Researcher: How does a small helical protein grip a surface crowded with arginines and lysines, where it must accommodate the charges and still reach the nonpolar patches between them? The target is the protein component of ribonuclease P from Chloroflexota, and the design is a 68-residue minibinder.

Target: MKRRFRLTRSTDFQRVRRIGKSYAHPFVVLIAAQNQLQQVRVGVVAGRAVGMAVQRNRAKRRLRACLDPLLPCLSPGWDMIFLARKPMDQAGFAEICDVVHLLLRRAGMLHDRT

Starting binder: MTREEKEVLAFEIIAQSDPDVGKEAVENAVLSLLEKYPDASKEEAREIAKEVYEEFVDMGIEFEKENQ

Predicted complex (target, then binder):
């Protein structure tokens, strides 16, 4: 994922977690909050509930792979956190991408879905 | 009400919390779950709130590891 799309600062992460709206699915949670920039910034995380380091790294890679082609289509001015959840481990890649797309549509973050 | 729907509310409540006051965050989520979902038992509400809180704590820890 390109550096300019990354949410990297702890204060920004805590702000999104504090004021953001959550959109949940068994596989993935999206938390989204407006920023004061004309930028899209995305964080991807997986905690210990997902499993060991191997499972967590795999979960993050699969989420980032789903997100990479969508980054240009996301609404400018929004910070987003994607949290991988344990049941995602058993989902196919296409299923994960469908969920990511669904959550982004629910949050109003997509401009166009072609 | 499904467990997923209860988890969504718990995520929302705990997401508004200061991570340093985790016991208060969990209790606020329990109260909100019981208020909004009358079919939830107190035991189920505590389990959901604790699990969601632990996921939010881990989320912050993992974020800081990657971004220092």
């Amino acid at each position: 994922m390109k550096r300019r799309f990354r949410l990297t600062r702890s204060t920004d992460f805590q702000r999104v977690r504090r004021i953001g709206k959550s959109y949940a699915h068994p596989f993935v949670v999206l938390i989204a909050a407006q920023n004061q920039l004309q930028q899209v910034r995305v964080g991807v995380v997986a905690g210990r509930a997902v499993g060991m380091a191997v499972q967590r790294n795999r979960a993050k890679r699969r989420l980032r792979a789903c997100l990479d082609p969508l980054l240009p289509c996301l609404s400018p001015g929004w910070d987003m956190i994607f949290l991988a959840r344990k049941p995602m481990d058993q989902a196919g890649f296409a299923e994960i991408c469908d969920v990511v797309h669904l959550l982004l549509r629910r949050a109003g973050m997509l401009h166009d879905r072609t | 009400m499904t467990r997923e729907e209860k988890e969504v509310l718990a995520f929302e409540i705990i997401a508004q919390s200061d991570p340093d006051v985790g016991k208060e965050a969990v209790e606020n989520a329990v109260l909100s779950l019981l208020e909004k979902y009358p079919d939830a038992s107190k035991e189920e509400a505590r389990e959901i709130a604790k699990e969601v809180y632990e996921e939010f704590v881990d989320m912050g820890i993992e974020f800081e590891k990657e971004n220092q």

Modeller: Every structure and binding verdict here comes from computation, with no experimental measurement behind it. The binder starts with helices 1 and 3 against the target, offering both acidic and hydrophobic side chains.

Researcher: Take A15W+V57F. Binder A15, in helix 1, grazes target R17, R18 and S22, while V57, in helix 3, grazes target R17.

Modeller: Predicted affinity is far lower, and there is no reliable pose to inspect. Two aromatic rings may be too bulky here, though their effects cannot be separated.

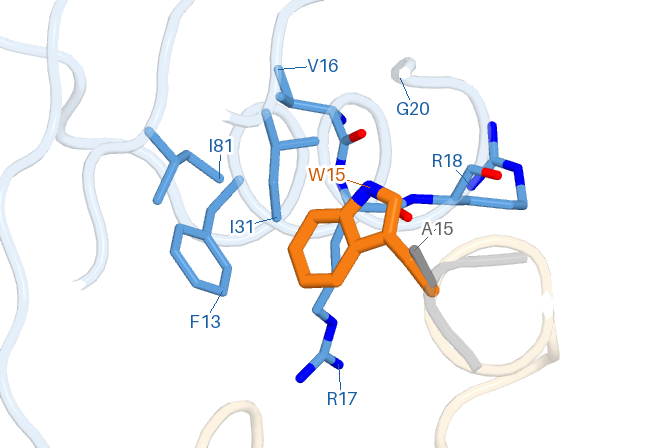
A15W overlaid on the earlier pose, with the old side chain gray, the new one orange, and target residues including R17 and R18 blue. Here and below, any dashes link polar atoms that lie close in one sampled model; some don't hold up in repeat predictions, and the text doesn't count them.

Researcher: What about F11E+Q16L+F63Y? Binder F11 rests on target V29 and L83, Q16 brushes target R18, and F63 sits among target L7, T8, R9, F13 and V45.

Modeller: The variant ranks worse, so the start remains the working design. Its placement is uncertain, but adding a charge and a hydroxyl at two largely nonpolar contacts is a plausible cost.

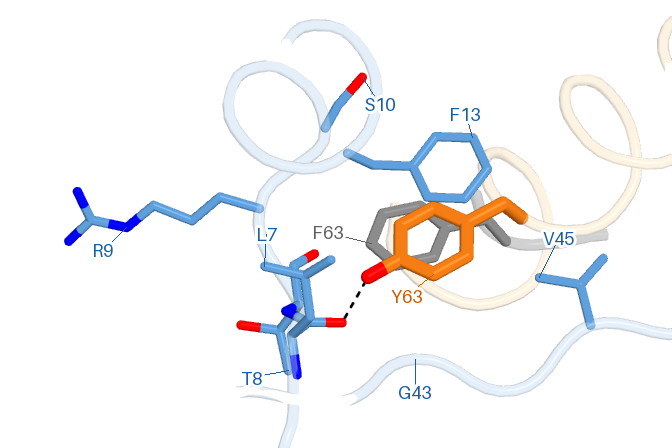
F63Y beside target L7, T8, R9, F13 and V45.

Researcher: And Q16L+S17F, in the loop after helix 1? Binder Q16 only brushes target R18, and S17 has no stable contact.

Modeller: A large predicted gain makes this the working design. Neither new side chain holds the target, but binder E12 gains a hydrogen bond to the target A24 backbone and a salt bridge to target R106, and the V57 backbone bonds to target R17. The benefit seems indirect, perhaps through loop shape.

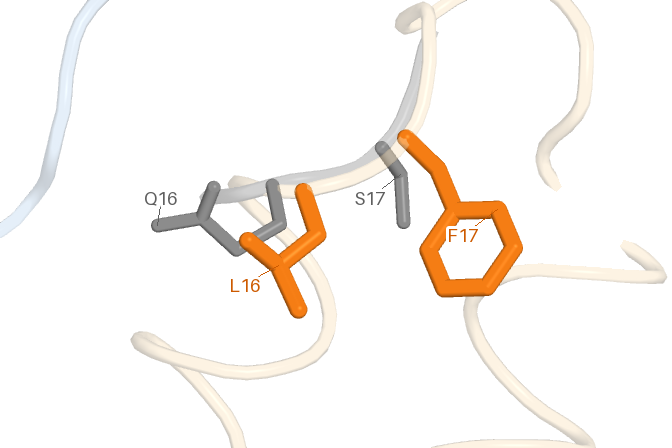
Q16L+S17F, with the old binder overlaid on the new pose.

Researcher: Consider E4N+D18S+F63A. Binder E4 lies against target P26, D18 skims target R18, and F63 occupies the pocket by target F13.

Modeller: Predicted binding is much weaker, with no dependable pose. Alanine probably leaves the phenylalanine's pocket empty, although the other swaps may contribute.

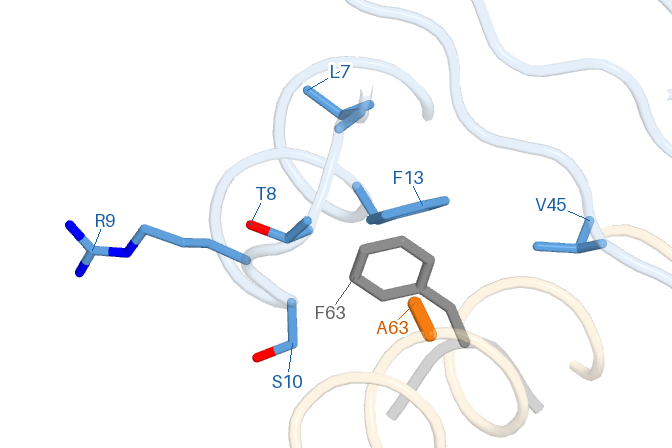
F63A with target L7, F13 and V45.

Researcher: What of D20E+K36Y? Neither position, in the loop and helix 2 respectively, consistently touches the target.

Modeller: It ranks far worse. The new side chains also make no lasting contact. Binder M59 gains target V45, while E55 loses target L83 and V57 loses its backbone bond to target R17. These small changes hardly explain so large a drop.

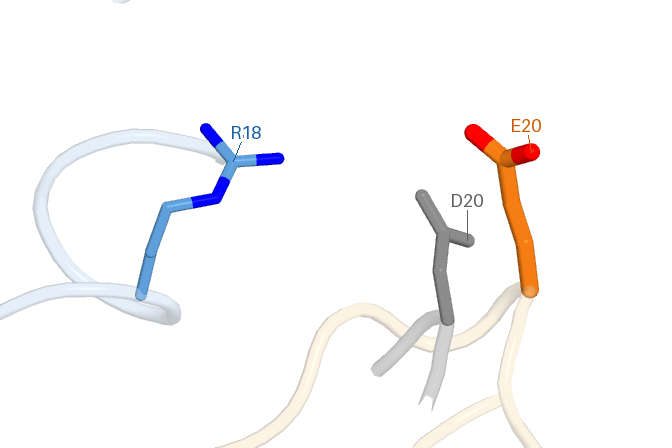
D20E near target R18.

Researcher: And A45K alone? That alanine in helix 3 has no regular target partner.

Modeller: Predicted affinity is higher, and the swap is kept. The lysine finds no partner either, but the pose shifts. Helix 2 engages, with binder A25 and N28 meeting target S22, and S32 meeting target Y23. In helix 1, E4, E7 and V8 lose contacts. Why the lysine prompts this is unclear.

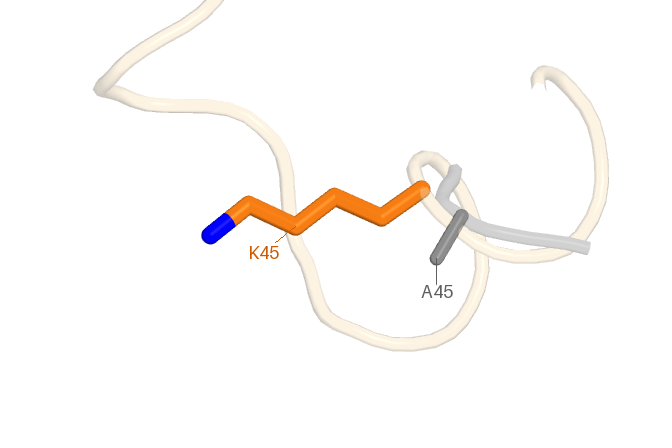
A45K, with the old binder superimposed on the new pose.

Researcher: Next is V21W+N28T+L33M. Binder V21 grazes target R17, N28 lies on target S22, and L33 on target H25 and P26.

Modeller: That is a predicted loss, despite added contacts. W21 presses on target R17, T28 adds target K21 and a bond to the S22 backbone, and M33 adds target A24 and R85. However, binder Y37 leaves target P26, and K36 approaches the similarly charged target R106, which may outweigh them.

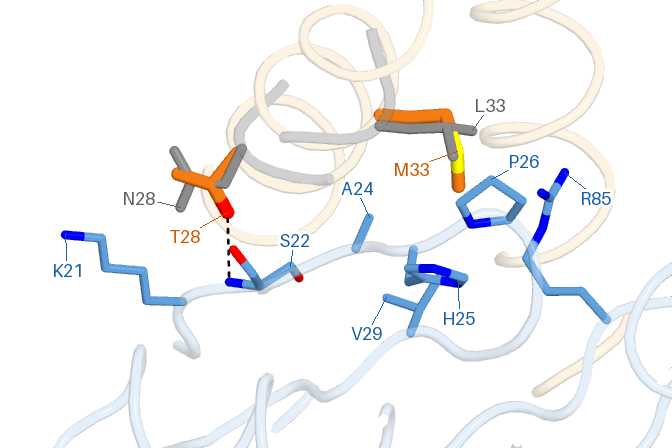
N28T+L33M with target K21, S22, H25, P26 and R85.

Researcher: How about A25P+K36Y+I61R? The binder's A25 backbone bonds to target S22, K36 now leans on target P26, and I61 has no settled contact.

Modeller: It ranks better and becomes the working design. P25 keeps the backbone bond and nestles against target R18, I19 and G20, while Y36 covers target H25 and P26. R61 stays free. Binder N28 adds target K21 and a bond to the S22 backbone. Proline may suit the start of helix 2, but no swap earns sole credit. K36Y also appears in an earlier losing variant, before the pose shift.

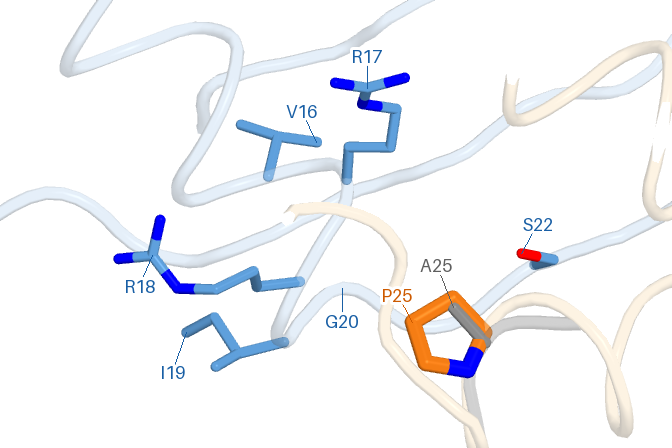
A25P beside target R18, I19, G20 and S22.

Researcher: What does A29R+F63W do? Binder A29 lightly touches target S22, A24 and V29, and F63 still occupies its pocket.

Modeller: Predicted binding is weaker. R29 hydrogen-bonds to target S22 and reaches target V29 and I31. W63 keeps target L7, T8 and F13 but loses R9 and V45, and the binder's loop loosens from target R17. Either larger residue could be disturbing the fit.

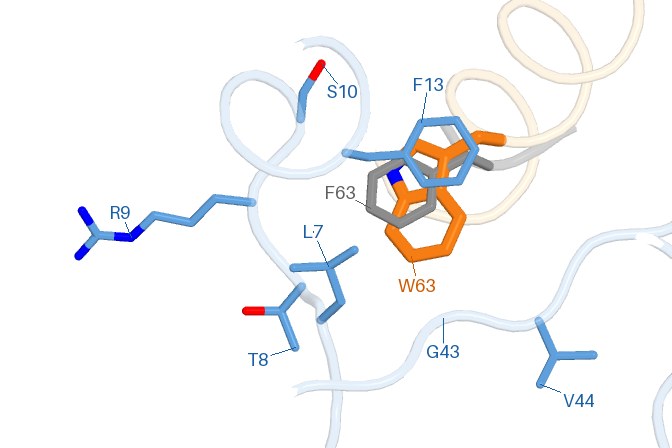
F63W with target L7, T8, R9 and F13.

Researcher: Then D20W+P25Q+V57Q? Binder D20 touches target Q14, the D20 and V57 backbones bond to target R17, and P25 sits against target R18 to G20.

Modeller: By the model, it is less likely to bind. W20 adds target R18, and Q25 hydrogen-bonds to the target backbone from R18 to G20. Yet binder V21, G22 and Q57 lose their hold on target R17, which the new bonds may not repay.

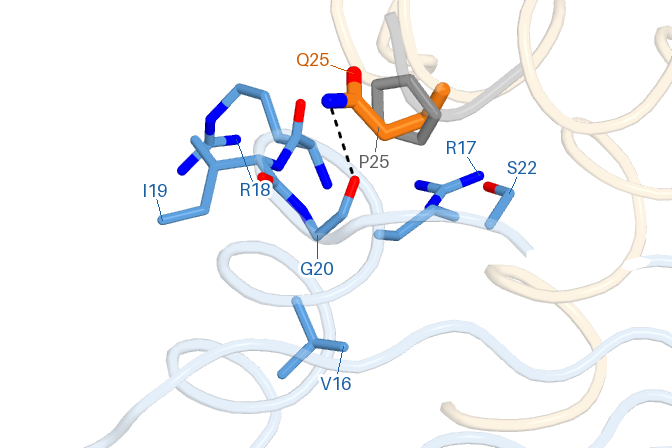
P25Q alongside target R17, R18, I19 and G20.

Researcher: Take Y37T+E62R. Binder Y37 rests on target P26, while E62 touches target G47 and pairs with target R56.

Modeller: Predicted affinity is about the same, and the working design stands. T37 loses its contact, and R62 sits near the positive target R48 and R56. New salt bridges from binder D18 and D20 to target R17 and R18 may compensate.

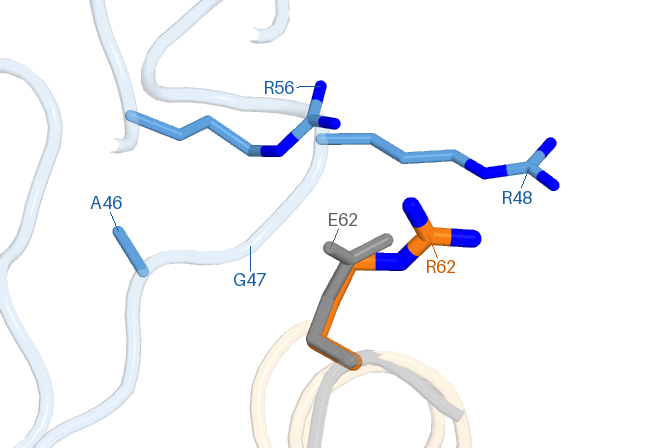
E62R near target G47, R48 and R56.

Researcher: And M59Y+E66V? Binder M59 lies among target F13, R17, I31, V45 and L83, and E66 forms salt bridges with target K60 and R64.

Modeller: This ranks worse. Y59 keeps those neighbours, adding target I81 and a bond to the target F13 backbone, but V66 loses both bridges and binder F63 slips off target L7. Lost charge pairing or crowding by the ring could be responsible.

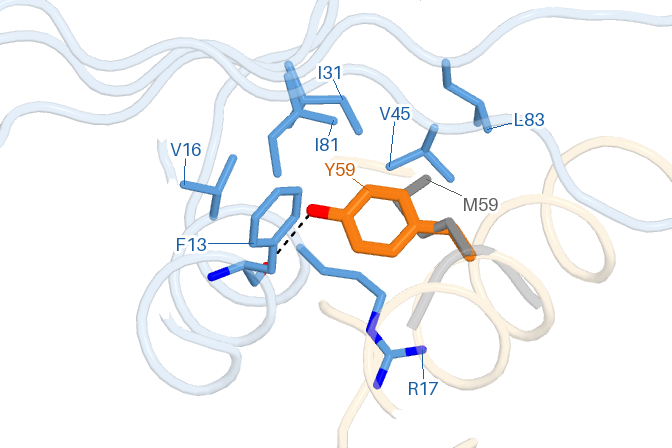
M59Y among target F13, R17, I31, V45, I81 and L83.

Researcher: What about A29Y+L33Q+F63D? Binder A29 skims target S22, A24 and V29, L33 meets target H25 and P26, and F63 sits by target L7, F13 and V45.

Modeller: The predicted loss is large, and no trustworthy pose emerges. Burying aspartate in a mostly nonpolar pocket is probably costly, though the helix 2 swaps could also matter.

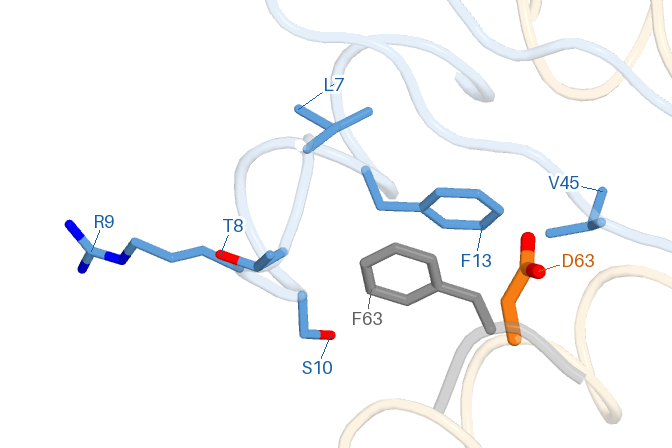
F63D overlaid on the earlier pose, with target L7, F13 and V45.

Researcher: And I13M, at a helix 1 position without a persistent target contact?

Modeller: The ranking is essentially unchanged, and the swap is not adopted. Methionine also stays off the target, as fits a conservative change outside the interface.

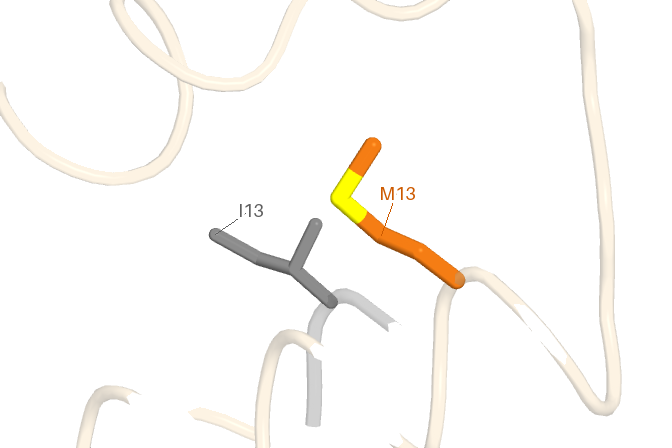
I13M, with no target residue close enough to draw.

Researcher: What about P25H? The proline fits against target R18, I19 and G20, with its backbone bonded to target S22.

Modeller: Predicted affinity is far lower. Binder H25 hydrogen-bonds to target S22 and the R17 backbone, and touches target G20 and I31. But the packing against target R18 and I19 goes, binder V21 leaves target R17, and N28 loses target K21 and its bond to S22. This single swap suggests that proline's compact shape matters more here than extra hydrogen bonds.

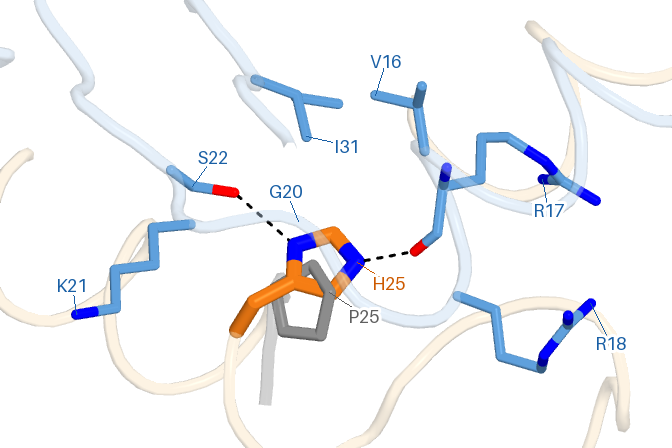
P25H with target R17, G20, S22 and I31.

Researcher: How does E55A fare? This helix 3 glutamate touches target A49 and forms a salt bridge with target R85.

Modeller: Predicted binding holds about level, so the working design stays. A55 merely brushes target L83, while binder E51 takes over the bridge to target R85, which may be why E55 is dispensable.

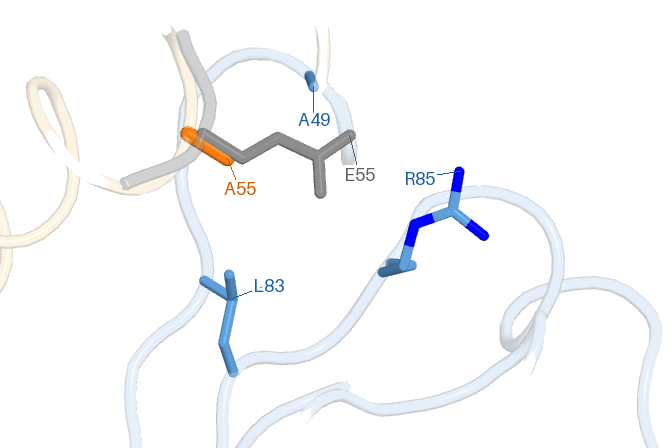
E55A beside target A49, L83 and R85.

Researcher: And N28Q+A29S+E55Y? Binder N28 contacts target K21 and S22, A29 skims target S22, A24 and V29, and E55 meets target A49 and R85.

Modeller: It ranks far worse. Q28 and S29 both hydrogen-bond to target S22, but the contact with target K21 goes. Y55 spreads over target A49, L83 and R85 and bonds to the K86 backbone. Binder F56 loses target V29 and F63 loses target L7, so the new contacts may unseat helix 3.

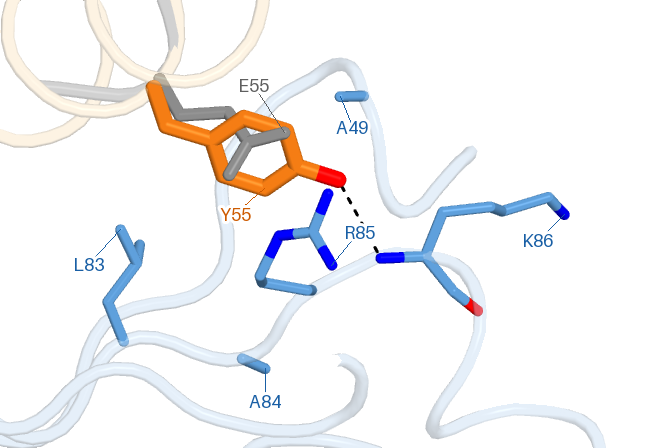
E55Y with target A49, L83, R85 and K86.

Researcher: Consider Y37F+M59D+F63R. Binder Y37 touches target P26, while M59 and F63 cover the nonpolar patch around target F13 and V45.

Modeller: Predicted binding is weaker. F37 retains target P26. D59 forms a salt bridge with target R17 but gives up target F13, I31 and L83, and R63 leaves the pocket, only grazing target Q14 and R17. Charges seem a poor substitute for hydrophobic packing here.

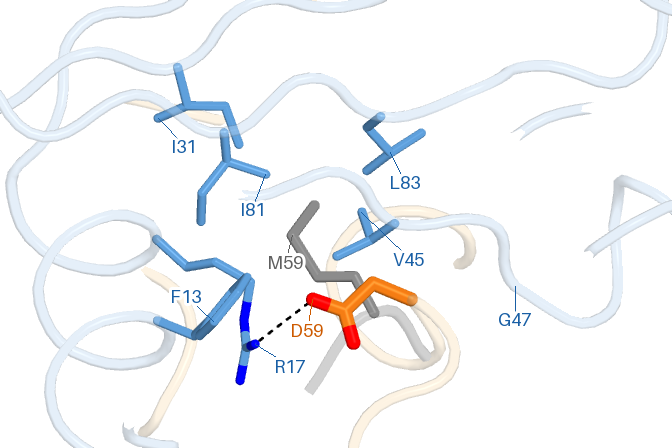
M59D amid target F13, R17, I31, V45 and L83.

Researcher: Which design comes out best overall?

Modeller: The one carrying Q16L+S17F+A25P+K36Y+A45K+I61R. It ranks far better than the start, and its interface is confidently predicted.

Final binder: MTREEKEVLAFEIIALFDPDVGKEPVENAVLSLLEYYPDASKEEKREIAKEVYEEFVDMGREFEKENQ

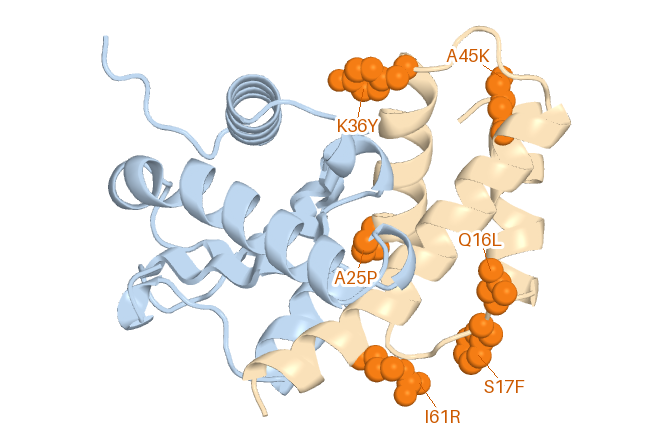
The final complex, with the target pale blue, the binder pale orange, and side chains that differ from the start as orange spheres.

Researcher: So what does this target want from a binder?

Modeller: The predictions favor a hydrophobic centre on helix 3, with F63 in the pocket formed by target L7, F13 and V45, and M59 reaching target I31 and L83. Every variant replacing either ranks worse, though always alongside other swaps. Around them, binder D58, E62 and E66 pair with target R48, R56, K60 and R64. Individual salt bridges look negotiable, since variants lacking E55 or E62 can hold level.

They also favor helix 2 lying along the target from R18 to P26, with proline at binder position 25, hydrogen-bonding side chains at N28 and S32, and L33 and Y36 against target H25 and P26. The preceding loop should stay close to target R17, using its backbone for hydrogen bonds. By these predictions, avoid charges at binder 59 and 63, a much smaller or larger residue at 63, histidine at 25, and bulk that adds contacts while dislodging the existing ones.